Biochemist: An aspartate on one target helix meets both an isoleucine and an arginine of this nanobody. The target is a PIN domain-containing protein from Alphaproteobacteria.

Target: MTPLLDTHVLVFLANHNAGRLPAPMLDAIDSAVQSPRVSVASLWEIALKVRAGKLAIDIPPPALPIYCRDMGFVTLPIASEHVLTELDLLPPTRDPFDRLLLAQAQVEGLRLMTLDRALVDHPLAWRAEA

Starting nanobody, numbered sequentially along the chain: QVQLQESGGGLVQAGGSLRLSCTTSGRLIGIIVISWFRQAPGEEREFVGAIFKFTGDTYYADSVKGRFTISRDNAKNTFYLQMNSLKTEDTAVYYCAATSTRAYSREEEMDYWGQGTQVTVSS

In silico complex, binder last:
Amino acid sequence: MTPLLDTHVLVFLANHNAGRLPAPMLDAIDSAVQSPRVSVASLWEIALKVRAGKLAIDIPPPALPIYCRDMGFVTLPIASEHVLTELDLLPPTRDPFDRLLLAQAQVEGLRLMTLDRALVDHPLAWRAEA
Amino acid sequence: QVQLQESGGGLVQAGGSLRLSCTTSGRLIGIIVISWFRQAPGEEREFVGAIFKFTGDTYYADSVKGRFTISRDNAKNTFYLQMNSLKTEDTAVYYCAATSTRAYSREEEMDYWGQGTQVTVSS
């Protein structure tokens, strides 16, 4: 299944902290076979946190789309279906960005690549396959 | 951690052709550009050309434009420098390098370097 990157995964990559990611995730991201998706929701979350002084990122937010293209990622827009769909299984978190990303994964047939302990066991979470 | 290994260097007559390979080991994550540089004895290292890993866009120094071509073997994670119409002034040690930035022609911006391979063009 094609990965949808959680916001913190994109931030680790953009800040040259790829070594913080598990080996199976790095292998999947480095592969040209399944172009990871990056949601506009993650770009928006980054922009909000940078503006609020809560996140430092080495790439200015307006340059993130070019960075994603250079990395071989496909940007996923937010459609009305993404925001209106009810999740088949609610996550234990109430974070609206997490819920939107899971809804996009459900609608688009993606799997959320995340390190968030609240989400890693969710059925829509990305897992390395044999 | 990424390791780069050049191969394919050697002795070739002027007007000849040679293909260099840059084989990568380890993950290329965060790396967006593979660049080739060269250094002749007593000279500073100079940019030769570059390829953007995922888009395939290529850029070349004016001195090699039209004679050199960079490509990628998707199956083997190998990058090639095809050198045609070689001249004696192309004699140098050739290096491949990798960076996480768009600064493809600036050697100080490279994160990783290969060991180099010698190309000697005889008259």

Structural biologist: That aspartate is the target's D70. All structures and binding effects here are computed, not measured.

Biochemist: In CDR3, R102 forms a salt bridge with target D70, touches I66 and sits near the like-charged R69. Is R to P at position 102 tolerated?

Structural biologist: No, predicted affinity drops sharply, and no reliable pose emerges. Proline removes the charge and may distort the loop.

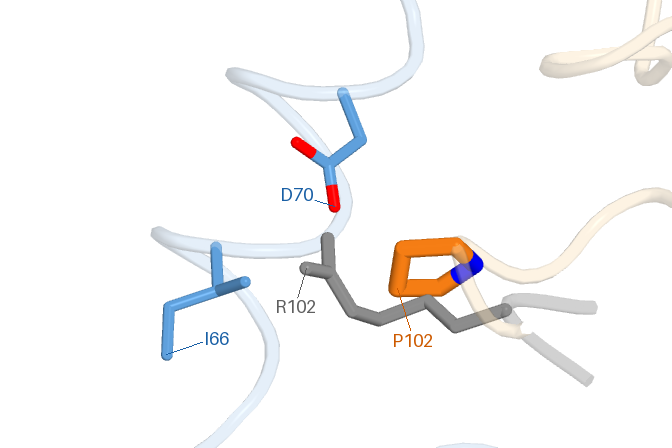
R to P at position 102 near target I66 and D70, with the old side chain gray, the new orange and target residues blue. In every panel, a dashed line is a polar contact in that particular model; the description keeps to bonds found in a majority of the models.

Biochemist: In CDR1, I29 touches target A18, L26, I29 and D30, while I32 touches target D70 and M71. Does I to V at position 29 with I to Q at position 32 match the start?

Structural biologist: No, it is predicted to fall far short, with no dependable pose. Glutamine may be too polar beside target M71, though neither substitution is isolated.

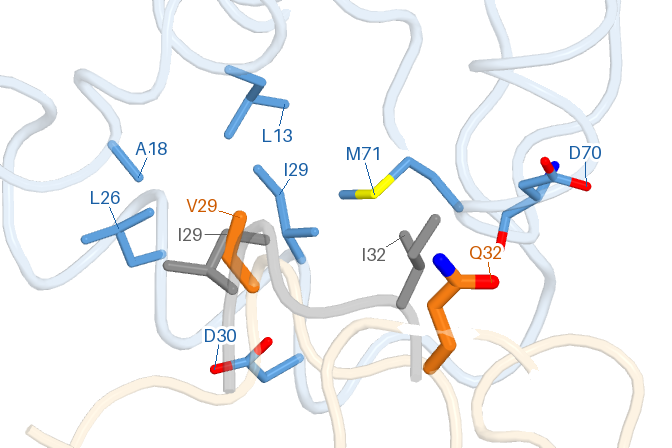
I to V at position 29 and I to Q at position 32, near target L26, D70 and M71.

Biochemist: Would binding be better or worse after I to L at position 32, beside target M71, plus R to N at position 106, which lacks stable contacts?

Structural biologist: Much worse, the prediction says. Placement is uncertain, but isoleucine's branching may matter alongside its hydrophobicity.

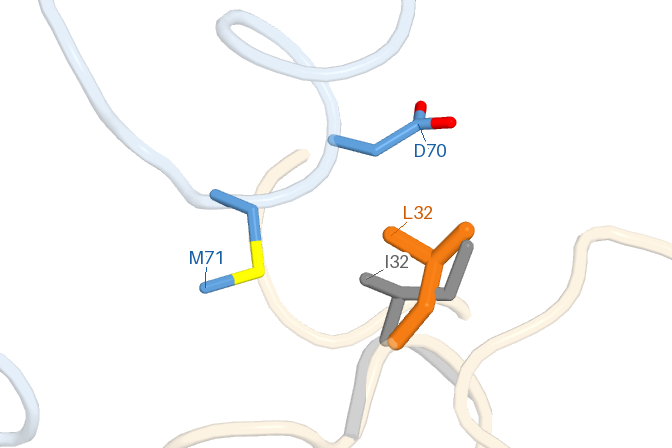
I to L at position 32, overlaid on the earlier pose, near target D70 and M71.

Biochemist: R27 pairs with target D27 and touches A23 and L26; G30 grazes target M71. Will R to D at position 27 with G to P at position 30 bind worse?

Structural biologist: Yes, far worse as modelled, without a clear pose. The new aspartate could repel target D27, and proline could strain CDR1.

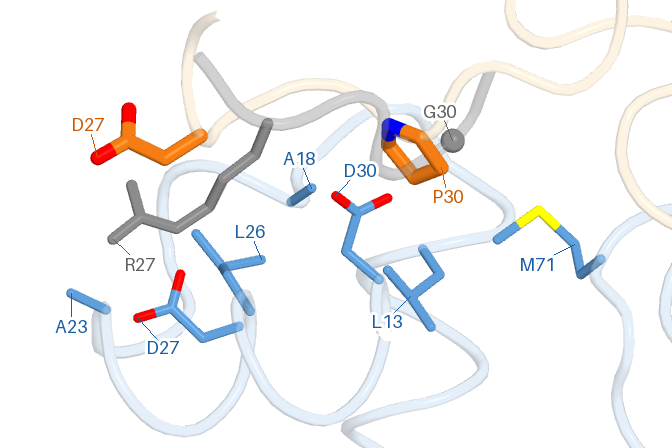
R to D at position 27 and G to P at position 30, overlaid on the earlier pose, near target D27 and M71.

Biochemist: After I to T at position 32 alone, against target D70 and M71, how well does it bind?

Structural biologist: Probably far less well, with no convincing computed pose. Threonine keeps the branching but is smaller and polar, suggesting that nonpolar bulk matters.

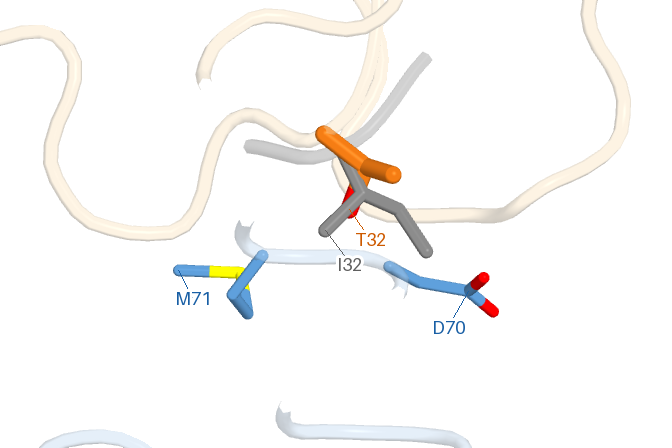
I to T at position 32, near target D70 and M71.

Biochemist: Are R to L at position 27 and I to N at position 32 tolerated, given their contacts with target D27 and M71?

Structural biologist: No, much of the predicted affinity is lost, and placement is unresolved. Losing both a salt bridge and nonpolar packing could explain it.

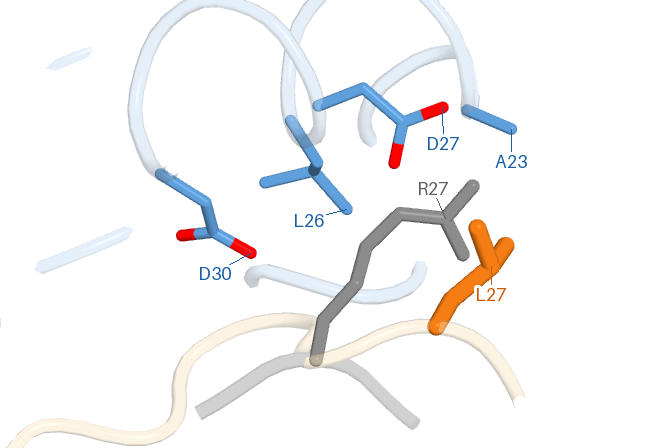
R to L at position 27, near target L26 and D27.

Biochemist: At those same contacts, does R to S at position 27 with I to P at position 32 equal the start?

Structural biologist: No, it ranks far lower, with no trustworthy pose. Serine lacks arginine's reach and charge, and proline may bend the loop.

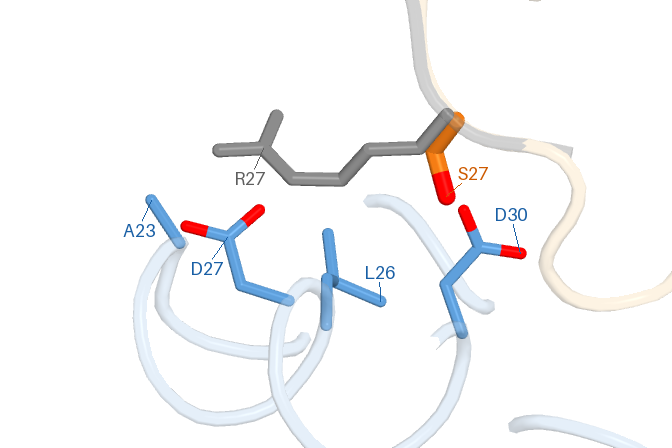
R to S at position 27, overlaid on the earlier pose, near target L26 and D27.

Biochemist: Nanobody I29 rests against target L26, and T55, in CDR2, against target R69. Is binding better or worse after I to L at position 29 and T to N at position 55?

Structural biologist: Worse in the prediction, though less drastically. No firm pose shows why; both substitutions remove branching near the backbone, possibly loosening the fit.

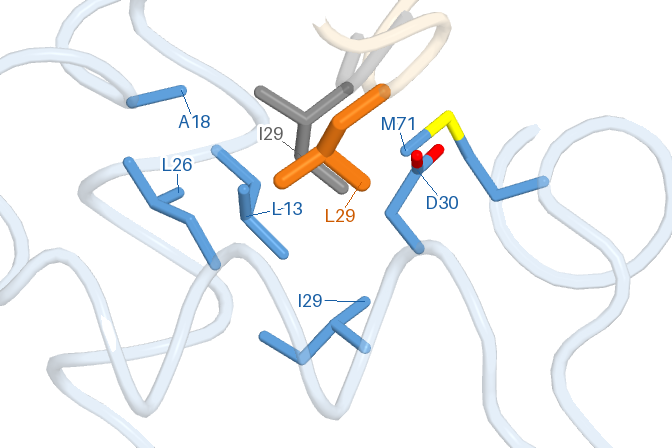
I to L at position 29, near target L26, I29 and D30.

Biochemist: K53 forms a salt bridge with target D30, and S100 brushes target H16. Will K to R at position 53 with S to T at position 100 bind worse?

Structural biologist: No, better by prediction, so this becomes the working design. R53 keeps the bridge and hydrogen-bonds to the backbone of target D30, while the nanobody's I29 backbone also bonds to D30. T100 remains marginal. Arginine's broader hydrogen bonding may help, but the pair shares the credit.

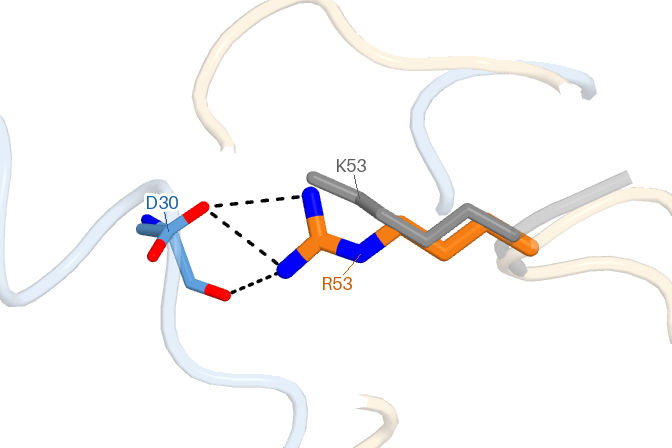
K to R at position 53, near target D30.

Biochemist: F52 skims target D70, while R53 holds target D30. How is binding after F to Y at position 52 and R to T at position 53?

Structural biologist: Probably weaker, as modelled. Y52 stays peripheral, T53 makes no lasting contact, and nanobody I29 loses target A18. Threonine seems too short to replace arginine.

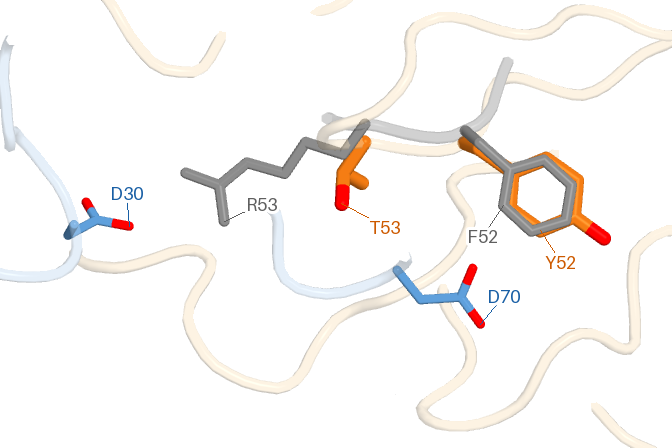
R to T at position 53 and F to Y at position 52, near target D30 and D70.

Biochemist: L28 grazes target D30; nanobody I29 bonds to it and touches target L13, A18, L26 and I29. Are L to R at position 28 and I to V at position 29 tolerated?

Structural biologist: Yes, predicted affinity even improves, and both carry forward. R28 forms a salt bridge with target D30, and V29 touches L26 and D30, although R53 loses its backbone bond. The added charge may outweigh the reduced packing.

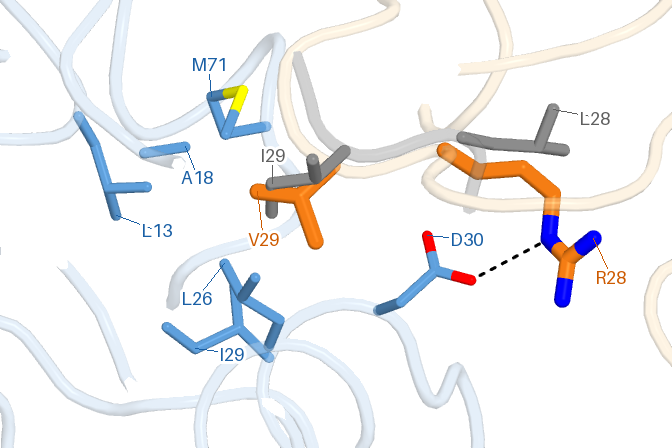
L to R at position 28 and I to V at position 29, near target L26 and D30.

Biochemist: F54 lies against target M71 and G72. I need something at least as good as the working design. Does F to A at position 54 clear that bar?

Structural biologist: Yes, it is predicted to surpass it, and is kept. A54 touches target D70, and R53 trades its D30 bridge for a hydrogen bond to the target's M71 backbone. Removing the ring may let CDR2 settle differently.

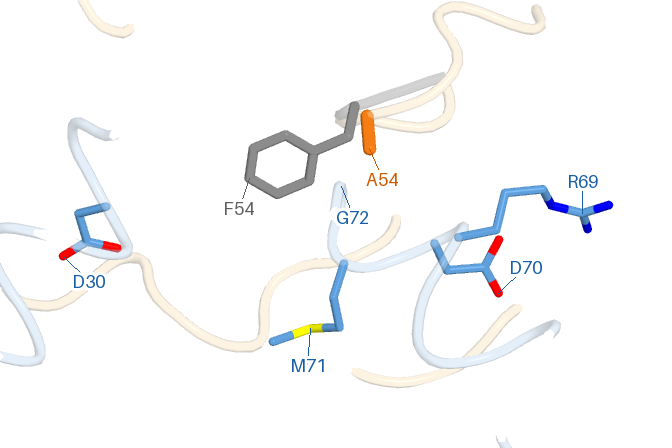
F to A at position 54, near target D70, M71 and G72.

Biochemist: R28 now only brushes target D30, while R102 engages target I66 and D70. Better or worse after R to L at position 28 and R to K at position 102?

Structural biologist: Far worse, computationally, with no settled pose. Lysine keeps the charge, so arginine's shape may matter, but losing R28 could contribute.

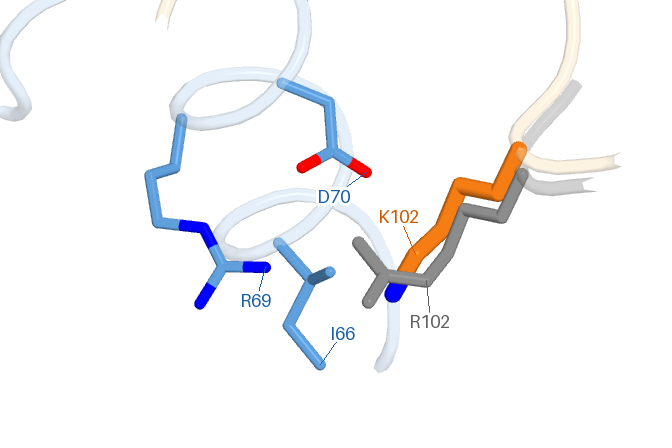
R to K at position 102, near target I66, R69 and D70.

Biochemist: R27 now bridges target D27 and D30, and I32 touches target Y67 and D70. Will R to M at position 27 with I to W at position 32 bind worse?

Structural biologist: Yes, much weaker binding is expected, and placement is unclear. Methionine cannot form salt bridges, and tryptophan may crowd the site.

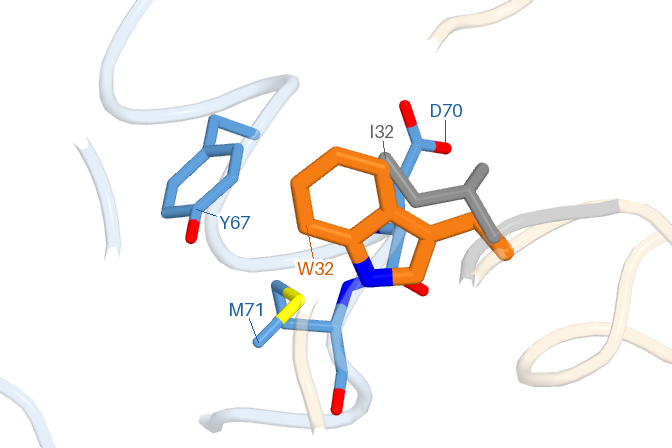
I to W at position 32, overlaid on the earlier pose, near target Y67, D70 and M71.

Biochemist: G30 skims target M71, and R102 pairs with target D70. How is binding after G to D at position 30 and R to S at position 102?

Structural biologist: Probably much poorer, with no reliable modelled pose. Serine forfeits the bridge, and aspartate may be repelled by this acidic surface.

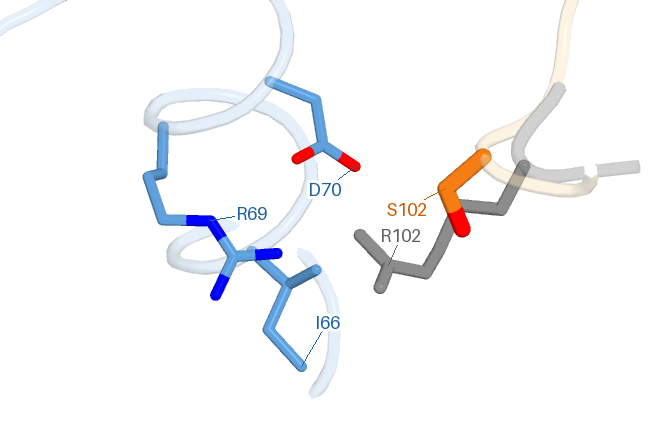
R to S at position 102, near target I66, R69 and D70.

Biochemist: V29 touches target L26, I29 and D30, and R53 bonds to target M71. Are V to Y at position 29 and R to D at position 53 tolerated?

Structural biologist: No, predicted affinity falls steeply, leaving the pose uncertain. Tyrosine may be oversized, and aspartate unwelcome near target D30.

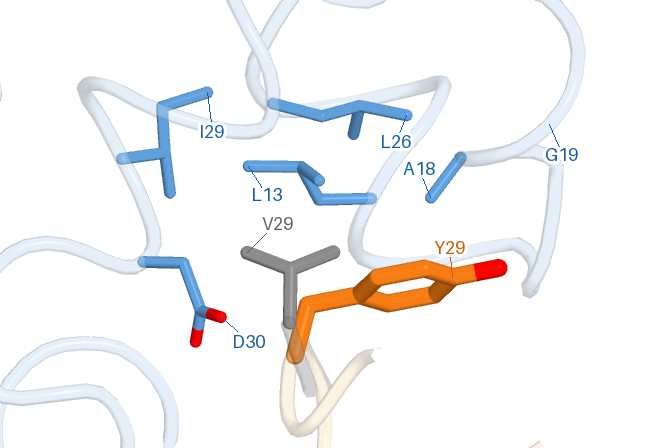
V to Y at position 29, near target L26, I29 and D30.

Biochemist: Does V to Y at position 29, in that same patch, with G to A at position 30, at the edge of target M71, match the working design?

Structural biologist: No, this mutant is predicted to fall short. Y29 reaches target L13 and A18 and keeps its backbone bond, but loses target I29. A30 lacks stable contacts, and I32 loses target Y67. The extra bulk may displace CDR1.

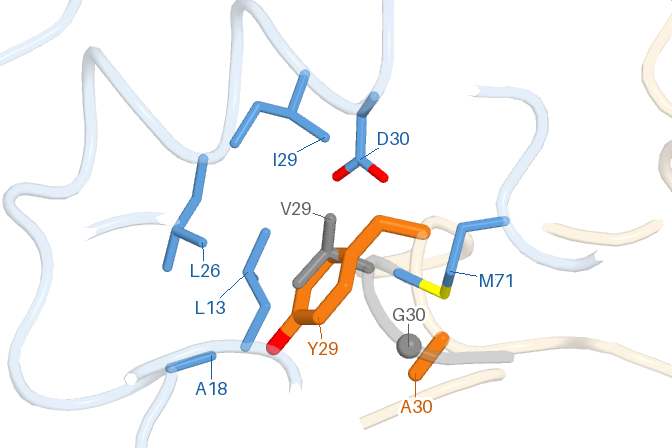
V to Y at position 29 and G to A at position 30, near target L13, A18, L26 and M71.

Biochemist: Which design ranks highest?

Structural biologist: The mutant carrying R28, V29, R53, A54 and T100 ranks far above the start, with a moderately confident predicted interface: QVQLQESGGGLVQAGGSLRLSCTTSGRRVGIIVISWFRQAPGEEREFVGAIFRATGDTYYADSVKGRFTISRDNAKNTFYLQMNSLKTEDTAVYYCAATTTRAYSREEEMDYWGQGTQVTVSS

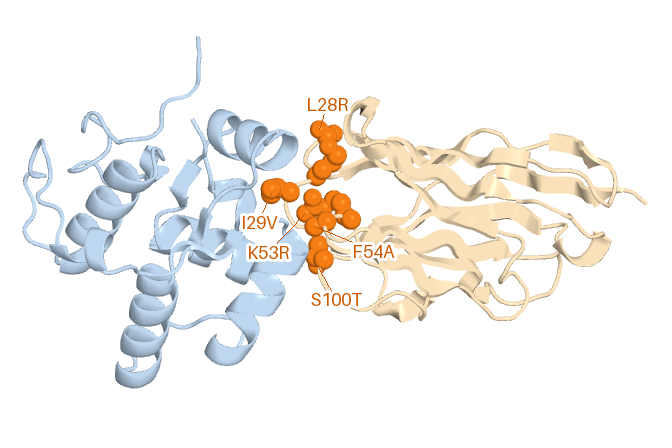
The final complex, with the target pale blue, the nanobody pale orange and side chains differing from the start as orange spheres.

Biochemist: What does this target want from a binder?

Structural biologist: The predictions favor arginines around compact nonpolar residues. R27 pairs with target D27 and D30, R102 with target D70, and R53 reaches the target's M71 backbone. Valine at 29 suits target L26 and I29, isoleucine at 32 suits Y67 and D70, and a small residue at 54 fits beside D70, with T55 against target R69.

They disfavor replacing I32 or those arginines, adding acidic residues near the target's aspartates, and putting prolines or bulky aromatics at the contacts. Only positions 32, 54 and 102 have single substitutions behind them, so the other preferences are less certain.